# Side-chain replacements in a nanobody designed against a BrnT family toxin

The target, a BrnT family toxin from Pseudomonadota: MKIEYDQNKREKTLLERGIDFARASEIFAGMHFTAEDCRQDYGEIRKITVGKLDARIVVMVWTPRGNGRRIISMRKANEREIKRFEKYLG

The starting nanobody (VHH): QVQLVQSGGGLVQAGGSLRLSCAASVRISGIITIGWYRQAPGKQRELVADILLGGYTHYADSGKGRFTISRDNAKNTVYLQMNRLKPEDTAVYYCHAGLDPSDSDEAWGQGTQVTVSS

A model of the two together, with the target as the first chain:
Amino acid sequence: MKIEYDQNKREKTLLERGIDFARASEIFAGMHFTAEDCRQDYGEIRKITVGKLDARIVVMVWTPRGNGRRIISMRKANEREIKRFEKYLG
Amino acid sequence: QVQLVQSGGGLVQAGGSLRLSCAASVRISGIITIGWYRQAPGKQRELVADILLGGYTHYADSGKGRFTISRDNAKNTVYLQMNRLKPEDTAVYYCHAGLDPSDSDEAWGQGTQVTVSS
């Protein structure tokens, strides 16, 4: 699985949140929840994944790109999300 | 922005049942969490039940076995079926959605009073 992303956005997210888009394949390889983001028309299919990276619950937005997946954003789960997902994600 | 409109609730005798509804202005399949909290007078707001991304359900111990959460994606509506109601279930019930995958945004419904008489 090929992981794509905007390099500047990856670097900004890594600096600001301590989370690296380049490690998205680790999140997909573990236990995770995914659904299509239909909250509005983004002009492309967007998906939301809740999973784990380094024992932390993360929320990731991505879009399919041919054989790969393009990471749009990634953040740590907030306290409410941690409480709801922690027993299902370990 | 996202609107959560609640309906249902009211006065019911102990042992009775009520169904709460919460209609969202966006499709609920993309919502990270959606469900209900409640707040009794003088108490903190507490989780009752919610549905996680991917369809998993969660119930607080206070309503486990008596309450059922469900959703109808076609109507963008989530339901809380409350059975065998007790006076301690009396509270204002609030629908809540965690909405923005990029920014931890959330929305609350207007609140619905549930009163259970003994």

The site spanned a helical face of the target (Arg80, Glu81, Arg84, Phe85 and Tyr88), neighbouring strands (including Phe33, Ala35, Ile48, Val61 and Arg75), and a loop running from Asp37 to Arg39. Residues are numbered sequentially along each chain, not by an antibody scheme.

All structures and outcomes here were computed from models of the interface, and none was measured. Each step altered the baseline, the best design up to that point, and was compared with it. Every replacement was made in the nanobody.

Step 1. H96F replaced a CDR3 histidine that rested against the target's Arg80. The variant ranked about the same, and the baseline stood. Phe96 found no lasting contact, while the binder's Ser102 and Ser104 lost hydrogen bonds to the target. The histidine's contact with Arg80 apparently contributed little.

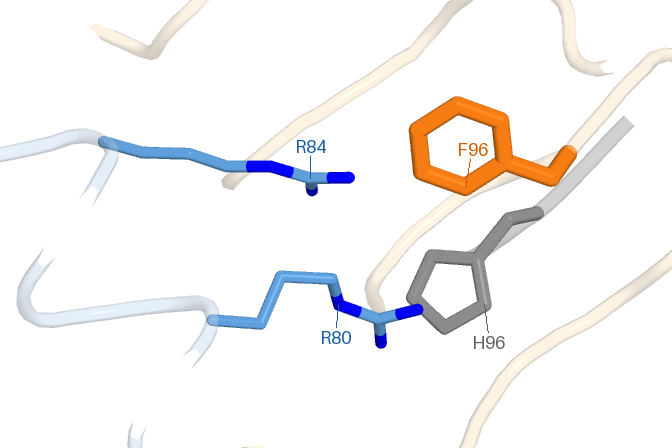
H96F beside the target's Arg80 and Arg84, with the old side chain in gray, the new one in orange and target residues in blue. Dashes in these pictures mark polar contacts in a single prediction; the description keeps to bonds found in a majority of the models.

Step 2. G30A and G54I were made together. Gly30, in CDR1, grazed the target's Glu36 to Arg39 stretch and Ile48, whereas Gly54, in CDR2, had no regular partner. The pair was predicted to bind more weakly, and the model could not place the variant reliably. Glycine permits tight approaches and unusual backbone angles, and either replacement may have removed that freedom.

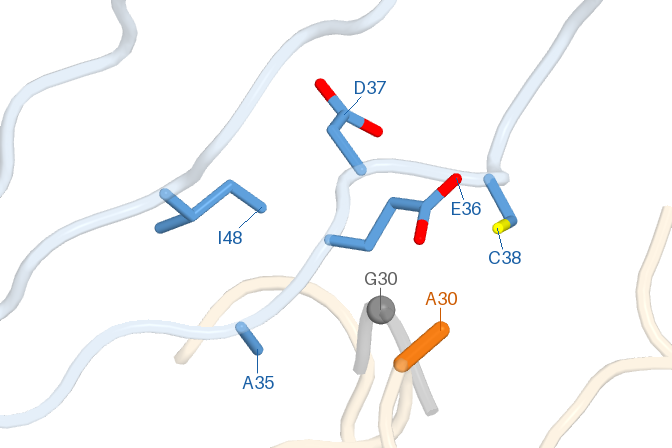
G30A with the target's Ala35, Glu36, Asp37, Cys38 and Ile48.

Step 3. L53F enlarged a CDR2 leucine that nestled among the target's Ala35, Ile48 and Phe85. This was expected to reduce affinity, and no dependable binding arrangement emerged. Both side chains are hydrophobic, so the likely difficulty was shape: a broad, rigid ring may not fit where a branched leucine did.

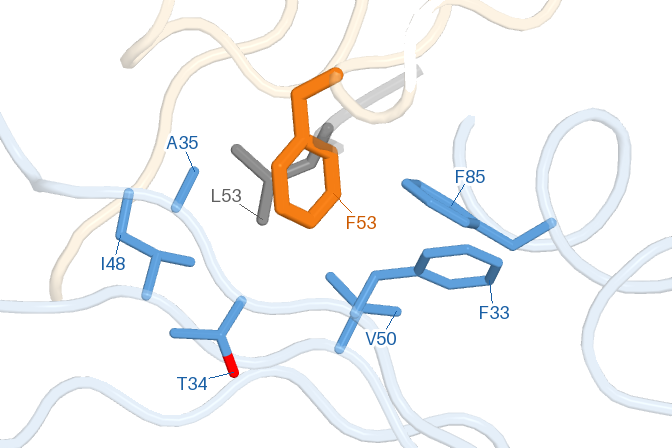
L53F among the target's Phe33, Ala35, Ile48, Val50 and Phe85.

Step 4. P101W changed a CDR3 proline that lay against the target's Arg39, Ile48 and Val61 and hydrogen-bonded through its backbone to Arg75. The variant ranked worse, with its position on the target uncertain. Tryptophan was probably too large for this recess, and it lacked proline's ability to brace the loop.

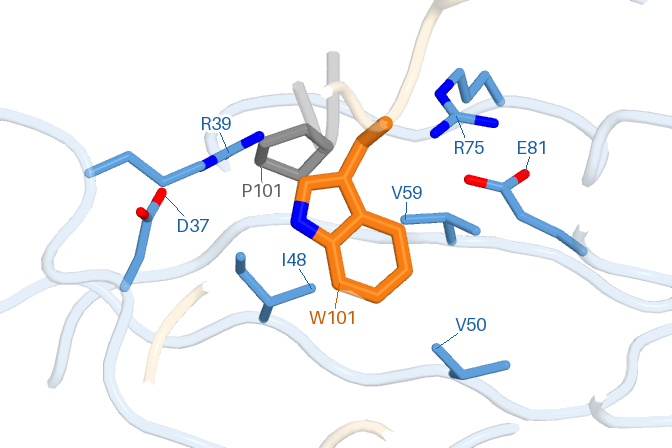
P101W near the target's Arg39, Ile48, Val59 and Arg75.

Step 5. G54P changed CDR2's Gly54, which had no consistent target contact, this time alone. By the model, the variant was less likely to bind, and it had no well-defined docking. Proline severely restricts backbone angles, so it may have distorted the turn that presented the neighbouring Leu53.

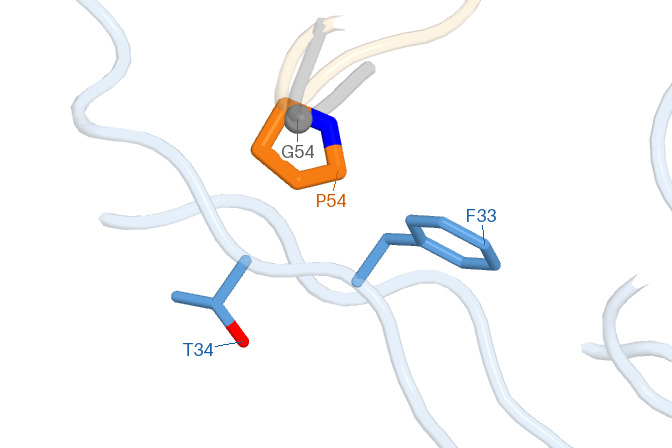
G54P near the target's Phe33 and Thr34, with the variant superimposed on the earlier design's pose.

Step 6. L52N and Y56G altered two CDR2 residues. Leu52 touched the target's Arg84, Phe85 and Tyr88, and Tyr56 touched Phe33 and Tyr88. Weaker binding was predicted, without a trustworthy structure for the complex. A polar amide and a glycine would cover these aromatic rings poorly, although the two effects could not be separated.

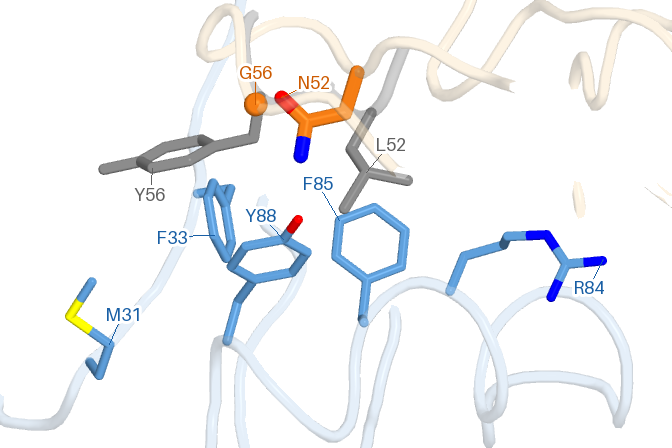
L52N and Y56G, overlaid on the earlier design's pose, with the target's Phe33, Arg84, Phe85 and Tyr88.

Step 7. D50S and L52P replaced CDR2's Asp50, which formed a salt bridge with the target's Arg84, and Leu52, which lay on the same helix. The combination ranked worse and could not be positioned with confidence. Serine lacks the negative charge, and proline could have disturbed the strand while covering less of the helix. Either might explain the result.

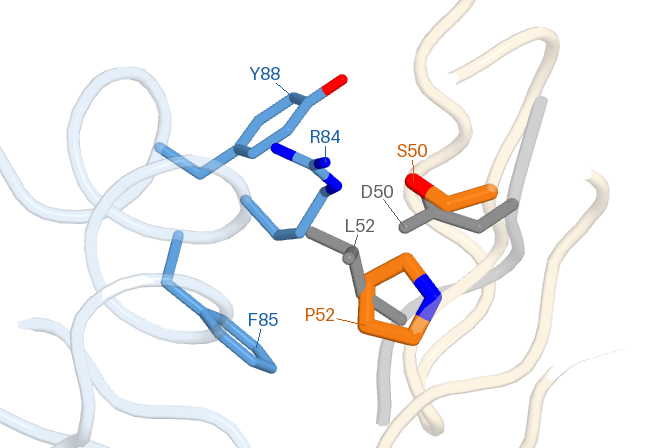
D50S and L52P, overlaid on the earlier design's pose, with the target's Arg84, Phe85 and Tyr88.

Step 8. S104P removed a CDR3 serine that hydrogen-bonded to the target's Arg75. Affinity was expected to fall, and the model settled on no clear arrangement. Because that bond had vanished without penalty in step 1, proline's constraint on the loop seemed a likelier cause than the missing hydroxyl.

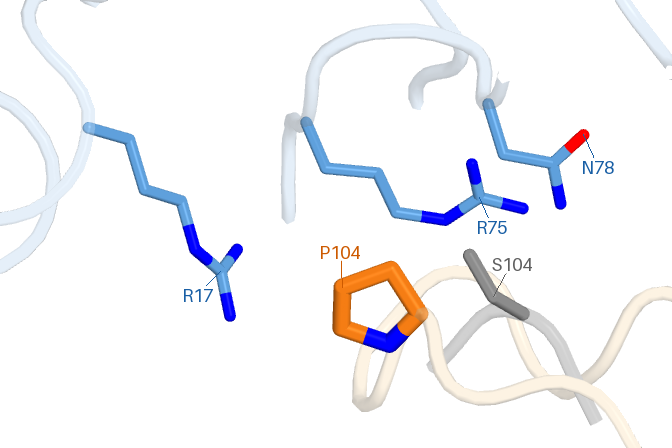
S104P with the target's Arg17, Arg75 and Asn78.

Step 9. P101L put leucine in place of the proline seated against the target's Arg39, Ile48 and Val61. The variant was predicted to bind more weakly, again with doubtful placement. Since tryptophan had also ranked worse, hydrophobicity alone seemed insufficient. Proline's compact ring and fixed backbone probably both mattered.

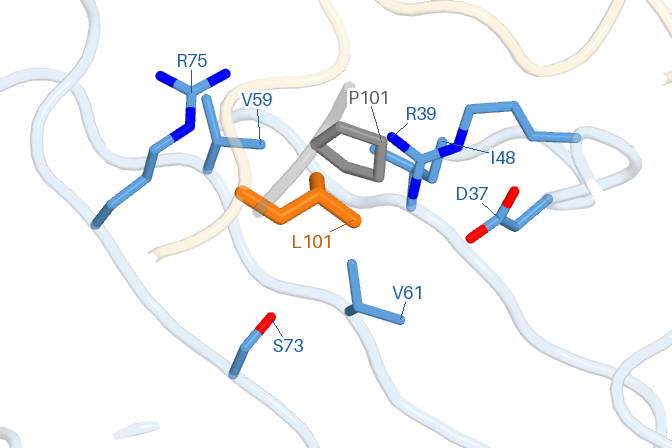
P101L among the target's Arg39, Ile48, Val61, Ser73 and Arg75.

Step 10. T33N exchanged a CDR1 threonine that leaned on the target's Arg84. The ranking hardly moved, and the baseline was kept. Asn33 only brushed Arg84, while the binder's Leu53 shifted from the target's Ile48 toward Phe33. Neither small polar residue seemed to contribute much at position 33.

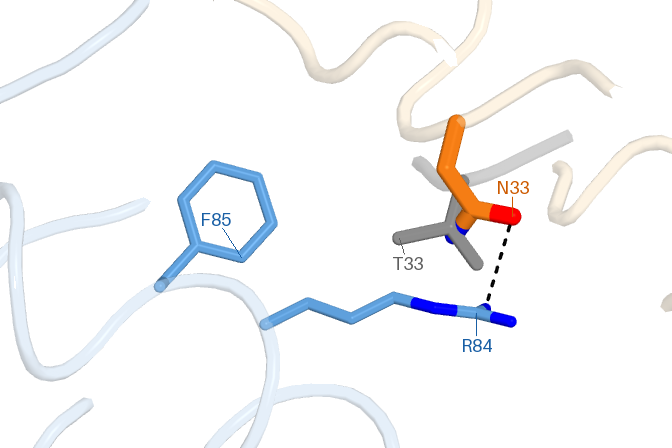
T33N beside the target's Arg84 and Phe85.

Step 11. L52A shortened the leucine that met the target's Arg84, Phe85 and Tyr88. The model judged this variant less likely to bind and gave it no reliable orientation. Made alone, the replacement showed that losing Leu52 was enough to lower the ranking. Alanine, like asparagine and proline before it, presumably left the hydrophobic patch poorly covered.

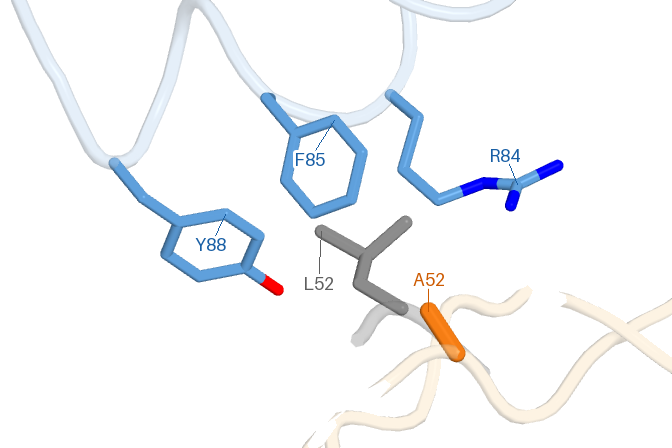
L52A facing the target's Arg84, Phe85 and Tyr88.

Step 12. T57E and H96Y changed a CDR2 threonine that skimmed the target's Tyr88 and the histidine beside Arg80. Predicted binding was essentially unchanged, so neither was retained. Glu57 remained peripheral. Tyr96 lay against Arg80 and hydrogen-bonded to it, but the binder's Tyr37 no longer pressed on that arginine and Ser102 lost its bond to the target's Ser73. Gains and losses may have cancelled.

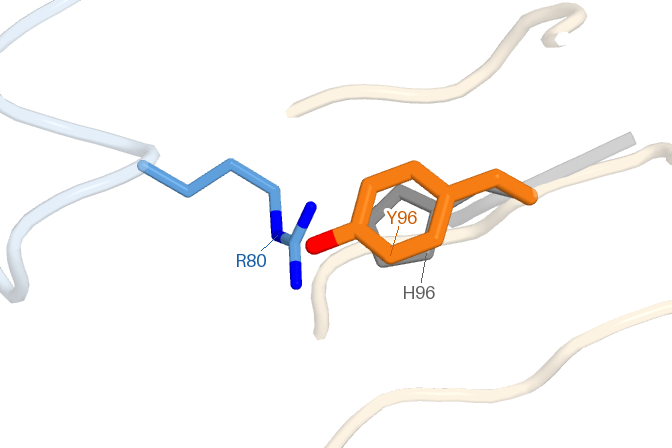
H96Y with the target's Arg80.

Step 13. T33I returned to the threonine that touched the target's Arg84. This variant was predicted to bind more tightly and became the baseline. Ile33 reached Arg80, Glu81, Arg84 and Phe85, although the binder's Tyr37 and Leu47 lost some contact with the helix. Isoleucine keeps threonine's branching but is larger and nonpolar. Unlike asparagine, it probably suited the Phe85 ring and the hydrocarbon stems of the charged residues.

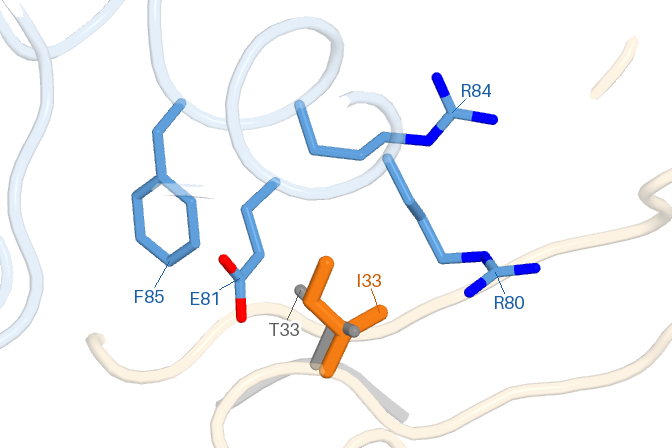
T33I with the target's Arg80, Glu81, Arg84 and Phe85.

Step 14. G30R and T57P were tried on the Ile33 baseline, where Gly30 lightly touched the target's Glu36 and Ile48 and Thr57 had no persistent partner. The pair ranked far worse and yielded no credible complex. Arginine may have crowded the target, or proline may have bent CDR2. Both variants with a side chain at position 30 had ranked worse, but each carried a second replacement.

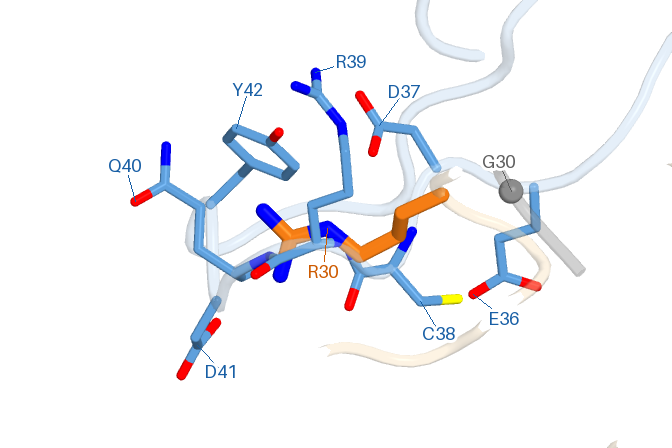
G30R, superimposed on the earlier design's pose, beside the target's Glu36 to Tyr42.

Step 15. G98I added a side chain at a CDR3 glycine that had no stable target contact. It was expected to enhance affinity and was carried forward with Ile33. Ile98 settled against the target's Glu81. Elsewhere, the binder's Leu47 regained Arg84 as His58 lost it, Leu53 reached the target's Val50, and Ser104 made a backbone hydrogen bond with Asn78. Isoleucine probably filled vacant space beside the helix and may have steadied the loop.

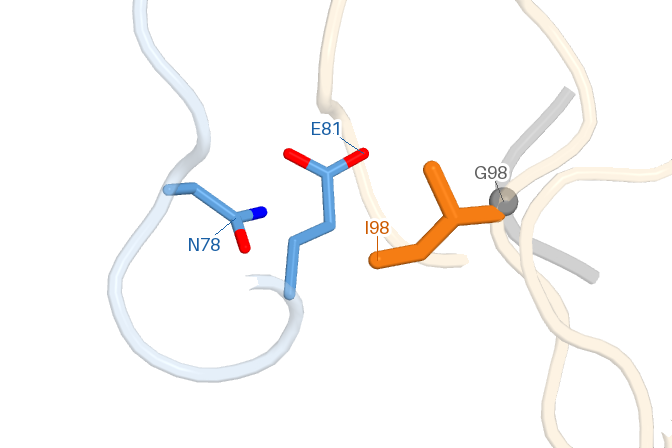
G98I near the target's Asn78 and Glu81.

Step 16. I28L and L99Y changed CDR1's Ile28, which lacked a regular target contact, and CDR3's Leu99, by now only glancing off the target's Arg39. The pair ranked better, and both were kept. Leu28 still had no steady partner, while Tyr99 made a backbone hydrogen bond to Arg39, as Leu99 had in the starting design. The binder's Ser29 gained a bond to the backbone of the target's Glu36, but Asp100 lost its salt bridge to Arg39. These exchanges did not clearly explain the gain, and neither replacement could be credited alone.

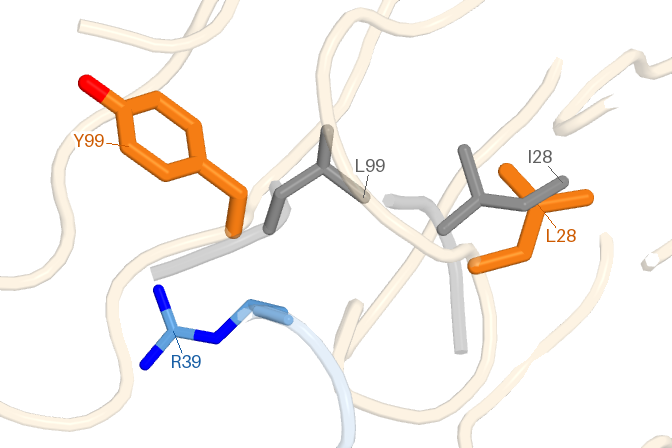
L99Y and I28L with the target's Arg39.

The best design overall carried I28L, T33I, G98I and L99Y. It ranked far better than the starting nanobody, and its interface was modelled with confidence.

Its sequence: QVQLVQSGGGLVQAGGSLRLSCAASVRLSGIIIIGWYRQAPGKQRELVADILLGGYTHYADSGKGRFTISRDNAKNTVYLQMNRLKPEDTAVYYCHAIYDPSDSDEAWGQGTQVTVSS

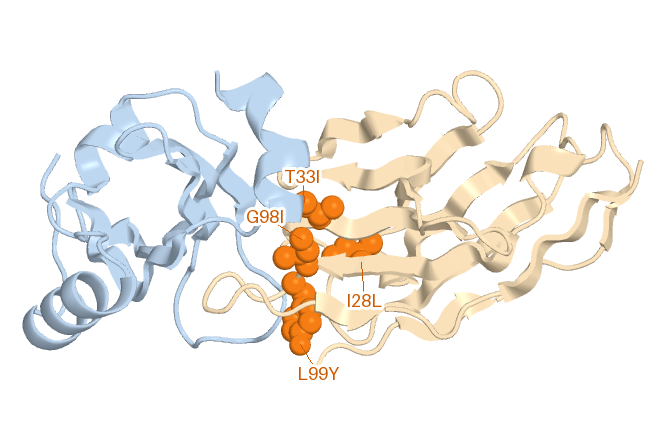
The final complex, with the target in pale blue, the nanobody in pale orange and the side chains that differ from the start as orange spheres.

Against this target, the predictions favored nonpolar side chains of the right size, flanked by polar contacts. The target's helix from Arg80 to Tyr88, despite its charges, was best met by isoleucine at binder positions 33 and 98 and leucine at 52. Leu53 suited the patch around the target's Ala35 and Ile48, and Pro101 suited the recess formed by Arg39, Ile48 and Val61.

Around this core, the binder's Asp50 and Glu106 formed salt bridges with the target's Arg84 and Arg80, Tyr56 covered Phe33, and the CDR3 backbone bonded to Arg39 and Arg75, though these contributions were not tested separately. Leu28 and Tyr99 were favored as a pair, and other aromatic rings at 96 brought no evident benefit.

The predictions argued against shrinking Leu52, enlarging Leu53 or Pro101, and introducing proline at 54 or 104. Less conclusively, they also favored leaving glycine at 30.